Biochemist: The target is large ribosomal subunit protein bL21c from Ochrophyta.

Target sequence: MDYAIIEASGRQYWIEPKNFININRIPIKTGSTLEIRRILFVKKEESIFIGQPYLNQFKIKATVGKHFLGPKLVVFKMKPKKKYKRKSGHRQQLSRLVINTIES

Starting binder: GLEEFFSPETVKLLERLFRRSIAEGLGDKDKKITERDIEMVVAYFLLALAYGDRYLGAALDVLSKFFSKKEARKIIKLFKKYIKEARAQ

Structural biologist: Every structure and effect on binding here is a computed prediction, not a measurement.

Biochemist: The first round puts serine in place of the binder's Val11, valine in place of Ala43 and tryptophan in place of Tyr44. Gain or loss?

Structural biologist: A predicted loss. Originally, Val11 in helix 1 touches target Ile48, while in helix 2 Ala43 meets target Trp14 and Phe41, and Tyr44 meets Ile5. The variant has no reliable placement, so crowding is only a guess.

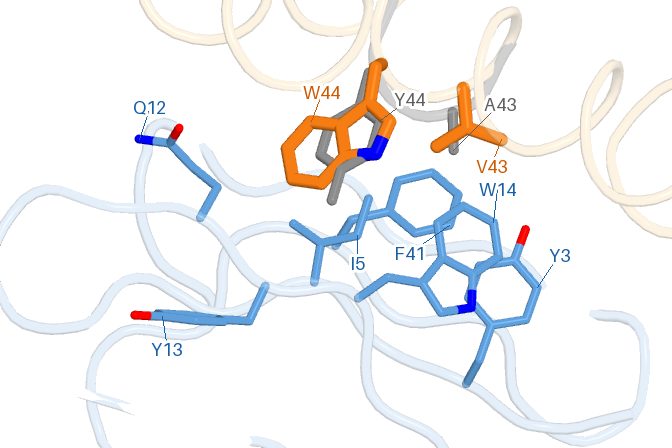
Valine at 43 and tryptophan at 44 near target Ile5, Trp14 and Phe41, with old side chains gray, new ones orange and target residues blue. Here and below, any dashes link polar atoms that lie close in one sampled model; the text counts only contacts that most of the models share.

Biochemist: Do valine in place of Tyr44, phenylalanine in place of Leu46 and phenylalanine in place of Tyr51 enhance affinity?

Structural biologist: No, predicted affinity falls sharply, and the docking becomes uncertain. In helix 2, Leu46 normally touches target Phe41, and Tyr51 hydrogen-bonds to the target's Gly51 backbone. Phenylalanine lacks that hydroxyl, but any of these edits could be responsible.

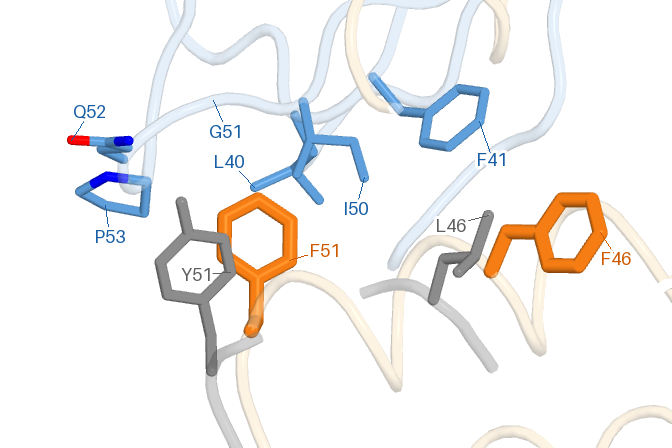
Phenylalanines at 46 and 51, laid onto the earlier pose, near target Phe41 and Gly51.

Biochemist: Would tyrosine in place of Arg19 change binding?

Structural biologist: Essentially not, as modelled. Neither side chain at this helix 1 position keeps steady contact with the target. The starting binder remains the working design.

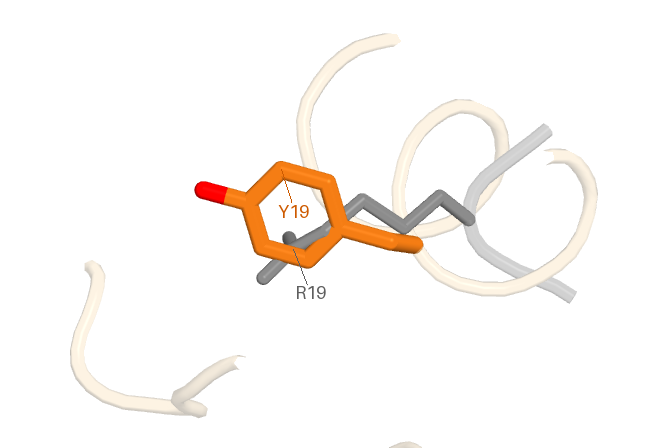
Tyrosine in place of Arg19, with the old binder laid onto the new pose and no target residue close enough to draw.

Biochemist: True or false: leucine in place of Glu39, tryptophan in place of Met40 and leucine in place of Tyr51 weaken binding.

Structural biologist: True, in the prediction. In helix 2, positions 39 and 40 still touch target Tyr3 and Trp14, but the salt bridge from 39 to target Lys43 disappears. Leucine at 51 gives up the hydrogen bond and meets target Pro53. Those polar losses may outweigh a new backbone bond between binder Phe6 and target Ile48.

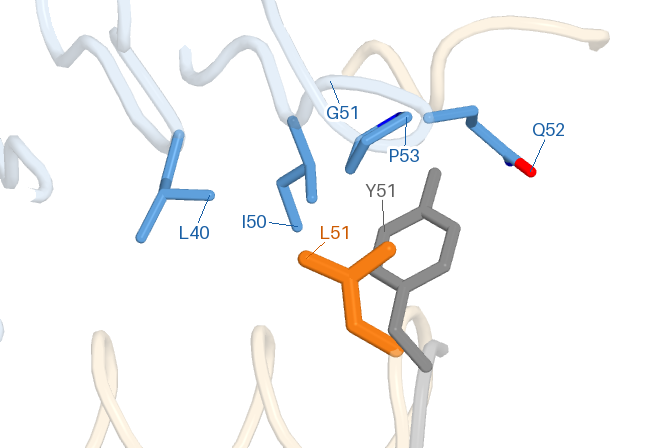
Leucine in place of Tyr51, near target Gly51, Gln52 and Pro53.

Biochemist: How do you rate isoleucine in place of Phe6, tryptophan in place of Glu39 and isoleucine in place of Ala43?

Structural biologist: As a large predicted loss, with no dependable binding arrangement. Phe6, on the binder's strand, originally rests against target Ile50. The other edits add bulk facing the target's Tyr3, Trp14 and Phe41, where room may be scarce.

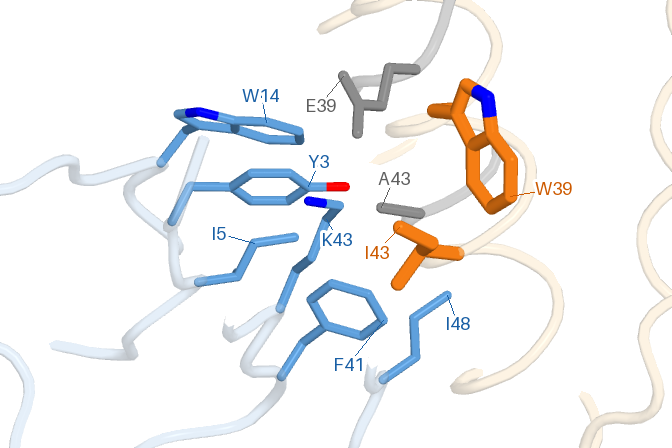
Tryptophan at 39 and isoleucine at 43, near target Tyr3, Trp14 and Phe41.

Biochemist: Is affinity higher with alanine in place of Pro8, glutamate in place of Leu46 and tyrosine in place of Leu47?

Structural biologist: No, it is predicted to be far lower, and the placement is doubtful. Pro8 in helix 1 only grazes target Glu46, but the helix 2 leucines cover the target's Ile5, Leu40 and Phe41. A charge and a larger ring plausibly suit that greasy patch poorly.

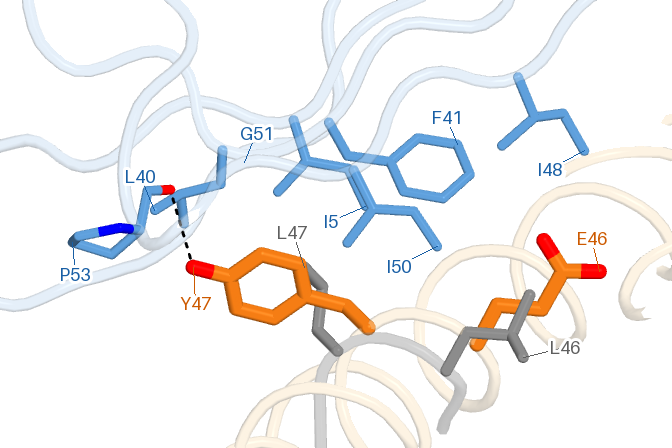
Glutamate at 46 and tyrosine at 47, near target Ile5, Leu40 and Phe41.

Biochemist: Would valine in place of Pro8, isoleucine in place of Leu46 and alanine in place of Leu47 make a difference?

Structural biologist: Yes, modelled binding is much weaker, again without a trustworthy pose. Alanine probably cannot span target Ile5, Leu40 and Phe41 as Leu47 does, though the other edits may contribute.

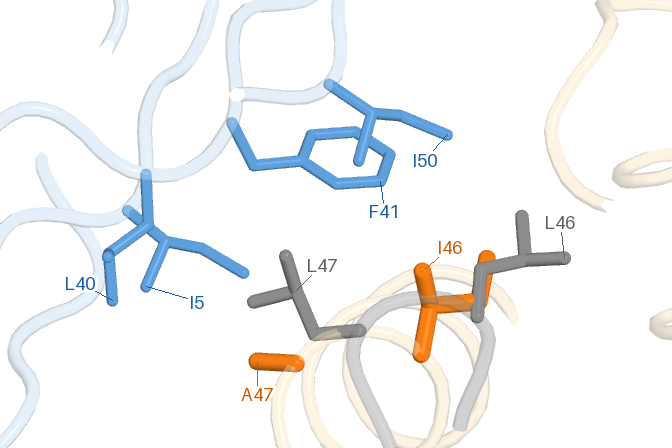
Isoleucine at 46 and alanine at 47, near target Leu40 and Phe41.

Biochemist: True or false: tryptophan in place of Leu47, alone, weakens binding.

Structural biologist: True, and predicted to do so severely. Leucine's fit against the target gives way to an uncertain complex. Alongside the tyrosine and alanine variants, this suggests that the site needs a particular size and shape.

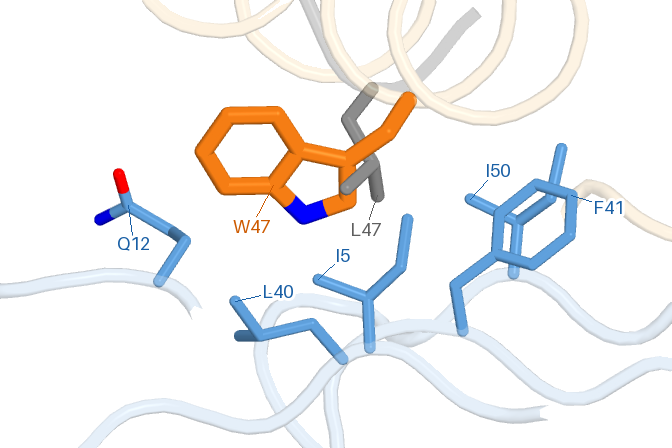
Tryptophan in place of Leu47, near target Ile5, Leu40 and Phe41.

Biochemist: Is asparagine in place of Tyr51 a gain or a loss?

Structural biologist: A large predicted gain, giving a new working design. Tyrosine lies along target Ile50, Gly51 and Gln52. Asparagine keeps the hydrogen bond to the Gly51 backbone and touches Pro53, while binder Leu46 reaches target Ile50. A compact polar group may let the helix seat better; neither phenylalanine nor leucine can make that bond.

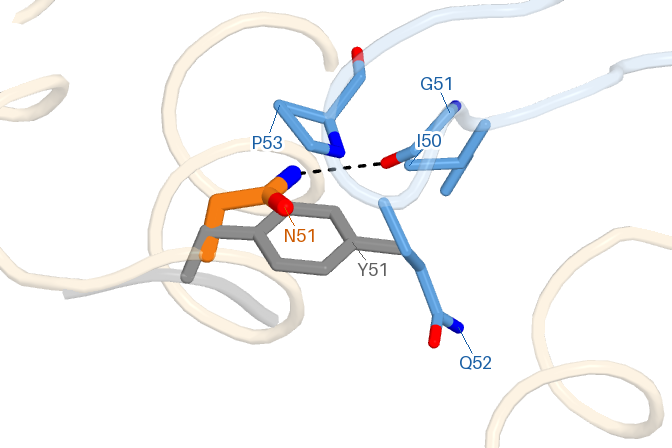
Asparagine in place of Tyr51, near target Gly51 and Pro53.

Biochemist: Do proline in place of Leu2, methionine in place of Glu3 and valine in place of Glu4 enhance affinity?

Structural biologist: Yes, in the prediction, and all are carried forward. Previously Leu2 only brushes target Gln52, and the strand's glutamates make no lasting contact. Now the backbones of binder Pro2, Val4 and Phe6 hydrogen-bond to target Gln52, Ile50 and Ile48, respectively. Met3 covers target Phe49 and Leu55, and Phe5 meets Ser47 and Phe49, although Asn51 leaves Pro53. The binder seems to extend the target's sheet, with no single edit clearly responsible.

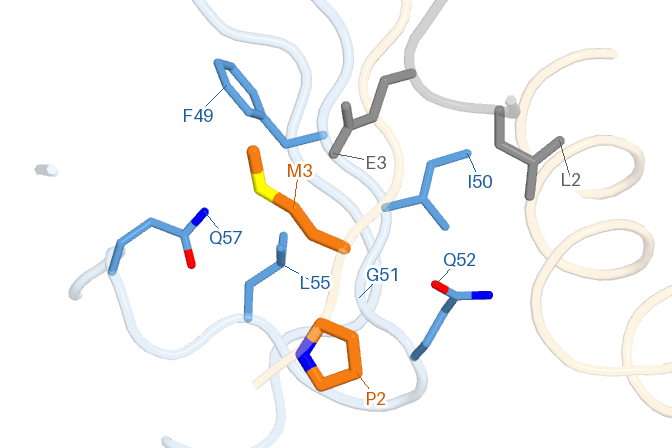
Proline at 2 and methionine at 3 near target Phe49, Gln52 and Leu55, with the old binder laid onto the new pose.

Biochemist: Would leucine in place of Phe6, histidine in place of Glu39 and isoleucine in place of Leu46 alter binding?

Structural biologist: Yes, it is expected to weaken. Leu6 keeps the strand's contacts with target Ile48 and Ile50, and Ile46 adds target Phe41. But His39 loses the salt bridge to target Lys43 and only skims Tyr3 and Trp14, making it a plausible cause.

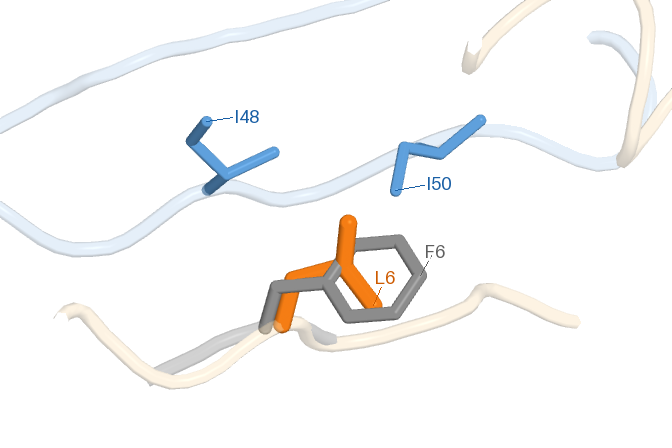
Leucine in place of Phe6, beside target Ile48 and Ile50.

Biochemist: True or false: glutamate in place of Ala43, valine in place of Leu46 and methionine in place of Ala50 weaken binding.

Structural biologist: True, heavily so in the prediction, which finds no convincing pose. In helix 2, Ala50's backbone normally bonds to target Gln52, and Ala43 nestles among target Tyr3, Trp14 and Phe41. Burying a carboxylate among those rings is probably costly.

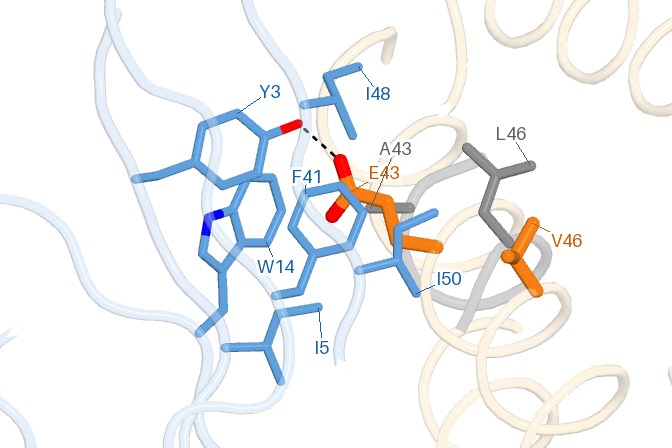
Glutamate at 43 and valine at 46, near target Trp14, Phe41 and Ile50.

Biochemist: Gain or loss with threonine in place of Ser7, valine in place of Ala43 and phenylalanine in place of Leu46?

Structural biologist: A large predicted loss. Loop position 7 loses its faint touch on target Glu46, and Phe46 still meets target Ile50. Val43 trades target Tyr3 and Trp14 for Ile5. Helix 2 gains contacts elsewhere, but Pro2 loses its backbone bond and Met3 its hydrophobic partners. Added bulk may shift the helix at the strand's expense.

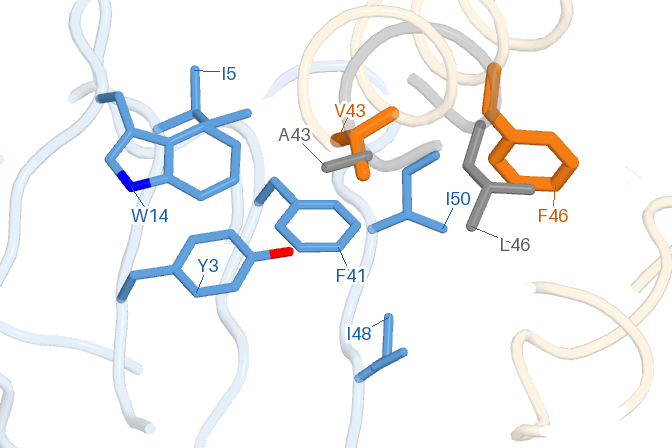
Valine at 43 and phenylalanine at 46, near target Ile5, Phe41 and Ile50.

Biochemist: Does leucine in place of Tyr55 improve on the working design?

Structural biologist: No, computed affinity drops. From helix 3, tyrosine reaches target Gln12 and Leu40; leucine keeps only Gln12. The ring's reach seems to matter more than a new contact between binder Ala50 and target Gln52.

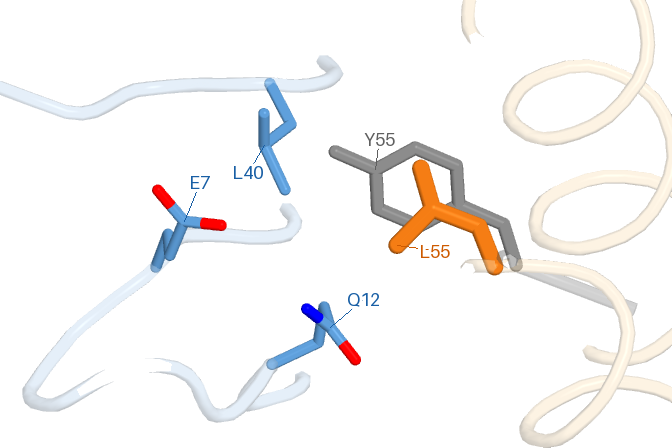
Leucine in place of Tyr55, near target Gln12 and Leu40.

Biochemist: Would phenylalanine in place of Tyr44 bind any differently?

Structural biologist: Yes, more weakly, as modelled. Tyr44 now touches target Ile5 and Trp14, whereas phenylalanine keeps only Ile5. The hydroxyl may help fill or orient this contact, though no hydrogen bond is evident.

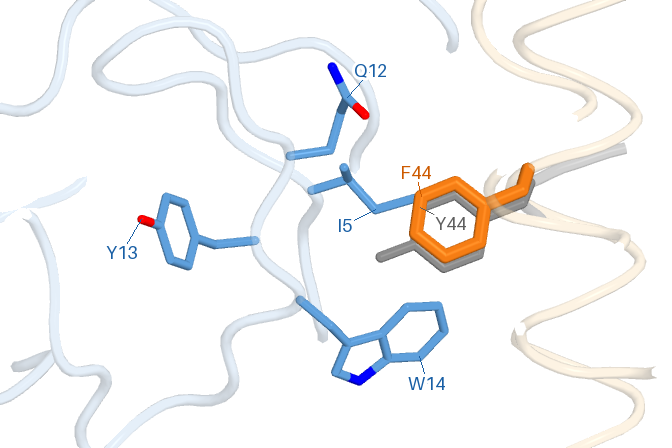
Phenylalanine in place of Tyr44, near target Ile5 and Trp14.

Biochemist: True or false: glutamine in place of Met3, tyrosine in place of Val4 and leucine in place of Ser7 weaken binding.

Structural biologist: True, by prediction. Gln3 gains a hydrogen bond to target Gln57 but leaves Phe49. Tyr4 loses the backbone bond to target Ile50, and Leu7 finds no steady partner. The strand pairing appears to loosen.

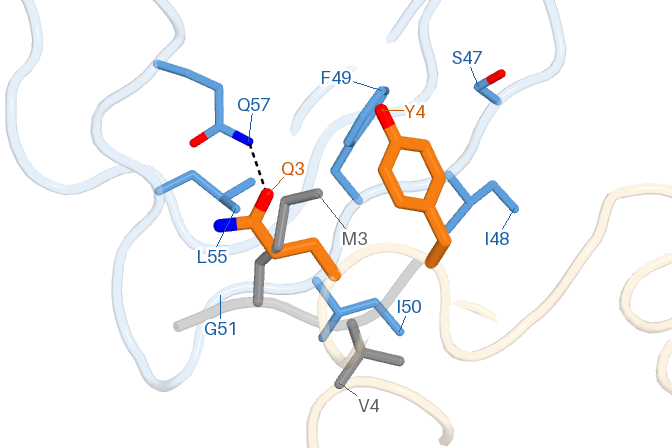
Glutamine at 3 and tyrosine at 4, near target Phe49, Ile50 and Gln57.

Biochemist: What is your verdict on tyrosine in place of Phe6, aspartate in place of Glu39 and valine in place of Ala50?

Structural biologist: A predicted gain, so these join the working design. Tyr6 preserves phenylalanine's contacts, and Val50 trades a backbone bond for packing against target Ile50 and Gln52, though Val4 leaves Gln52. Asp39 keeps target Tyr3 but releases Lys43, which pairs with Glu15 of binder helix 1 instead. Extra packing with the lysine still paired could explain it, but no edit is isolated.

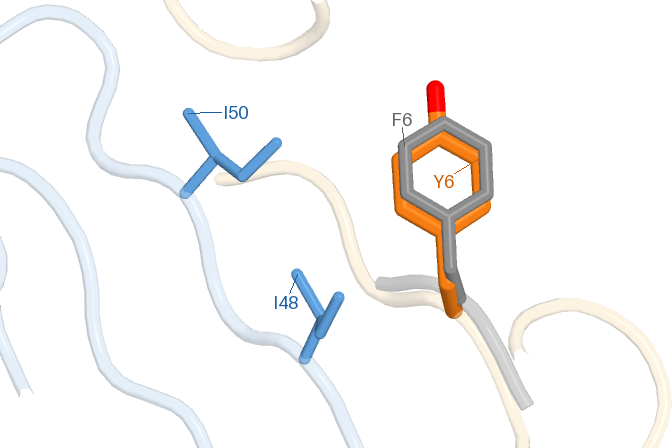
Tyrosine in place of Phe6, beside target Ile48 and Ile50.

Biochemist: Does tyrosine in place of Phe5 enhance affinity?

Structural biologist: No, predicted affinity is comparable, so Phe5 stays. Both rings lie against target Ser47 and Phe49. Tyrosine adds a hydrogen bond to Ser47, perhaps worth little more than one to water.

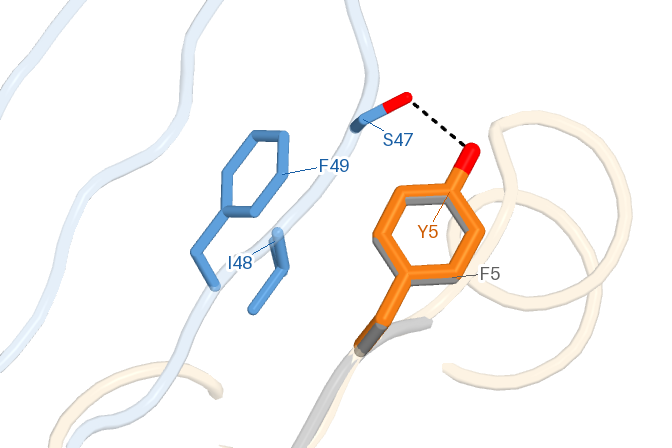
Tyrosine in place of Phe5, near target Ser47 and Phe49.

Biochemist: Which design is best overall?

Structural biologist: The one combining Pro2, Met3, Val4, Tyr6, Asp39, Val50 and Asn51. It is predicted to bind far better than the start, with a confidently modelled interface.

Final binder: GPMVFYSPETVKLLERLFRRSIAEGLGDKDKKITERDIDMVVAYFLLALVNGDRYLGAALDVLSKFFSKKEARKIIKLFKKYIKEARAQ

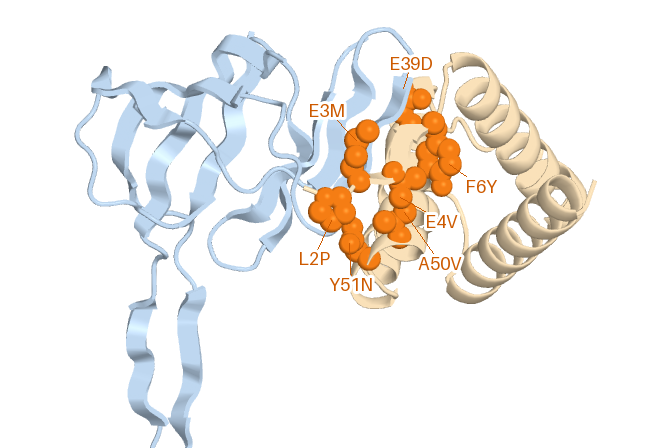
The final complex, with the target pale blue, the binder pale orange and side chains that differ from the start as orange spheres.

Biochemist: What does this target want from a binder?

Structural biologist: The predictions favor a strand whose backbone at 2, 4 and 6 pairs with the target's stretch from Ile48 to Gln52, with hydrophobic side chains at 3 and 5 covering target Phe49 and an aromatic at 6 against Ile48 and Ile50.

On the helices, they favor small Ala43 against target Trp14 and Phe41, Leu47 against Ile5 and Leu40, and tyrosines at 44 and 55. Compact, polar Asn51 bonds to the target's Gly51 backbone, with Val50 alongside. At the edges, binder Arg36 pairs with target Glu16, and a binder acid with target Lys43.

They disfavor resizing Leu47 or trimming the tyrosines at 44 and 55. On the less certain evidence of combined edits, they also argue against bulk or charge at 43, replacing Leu46, leaving target Lys43 unpaired and disturbing the paired strand.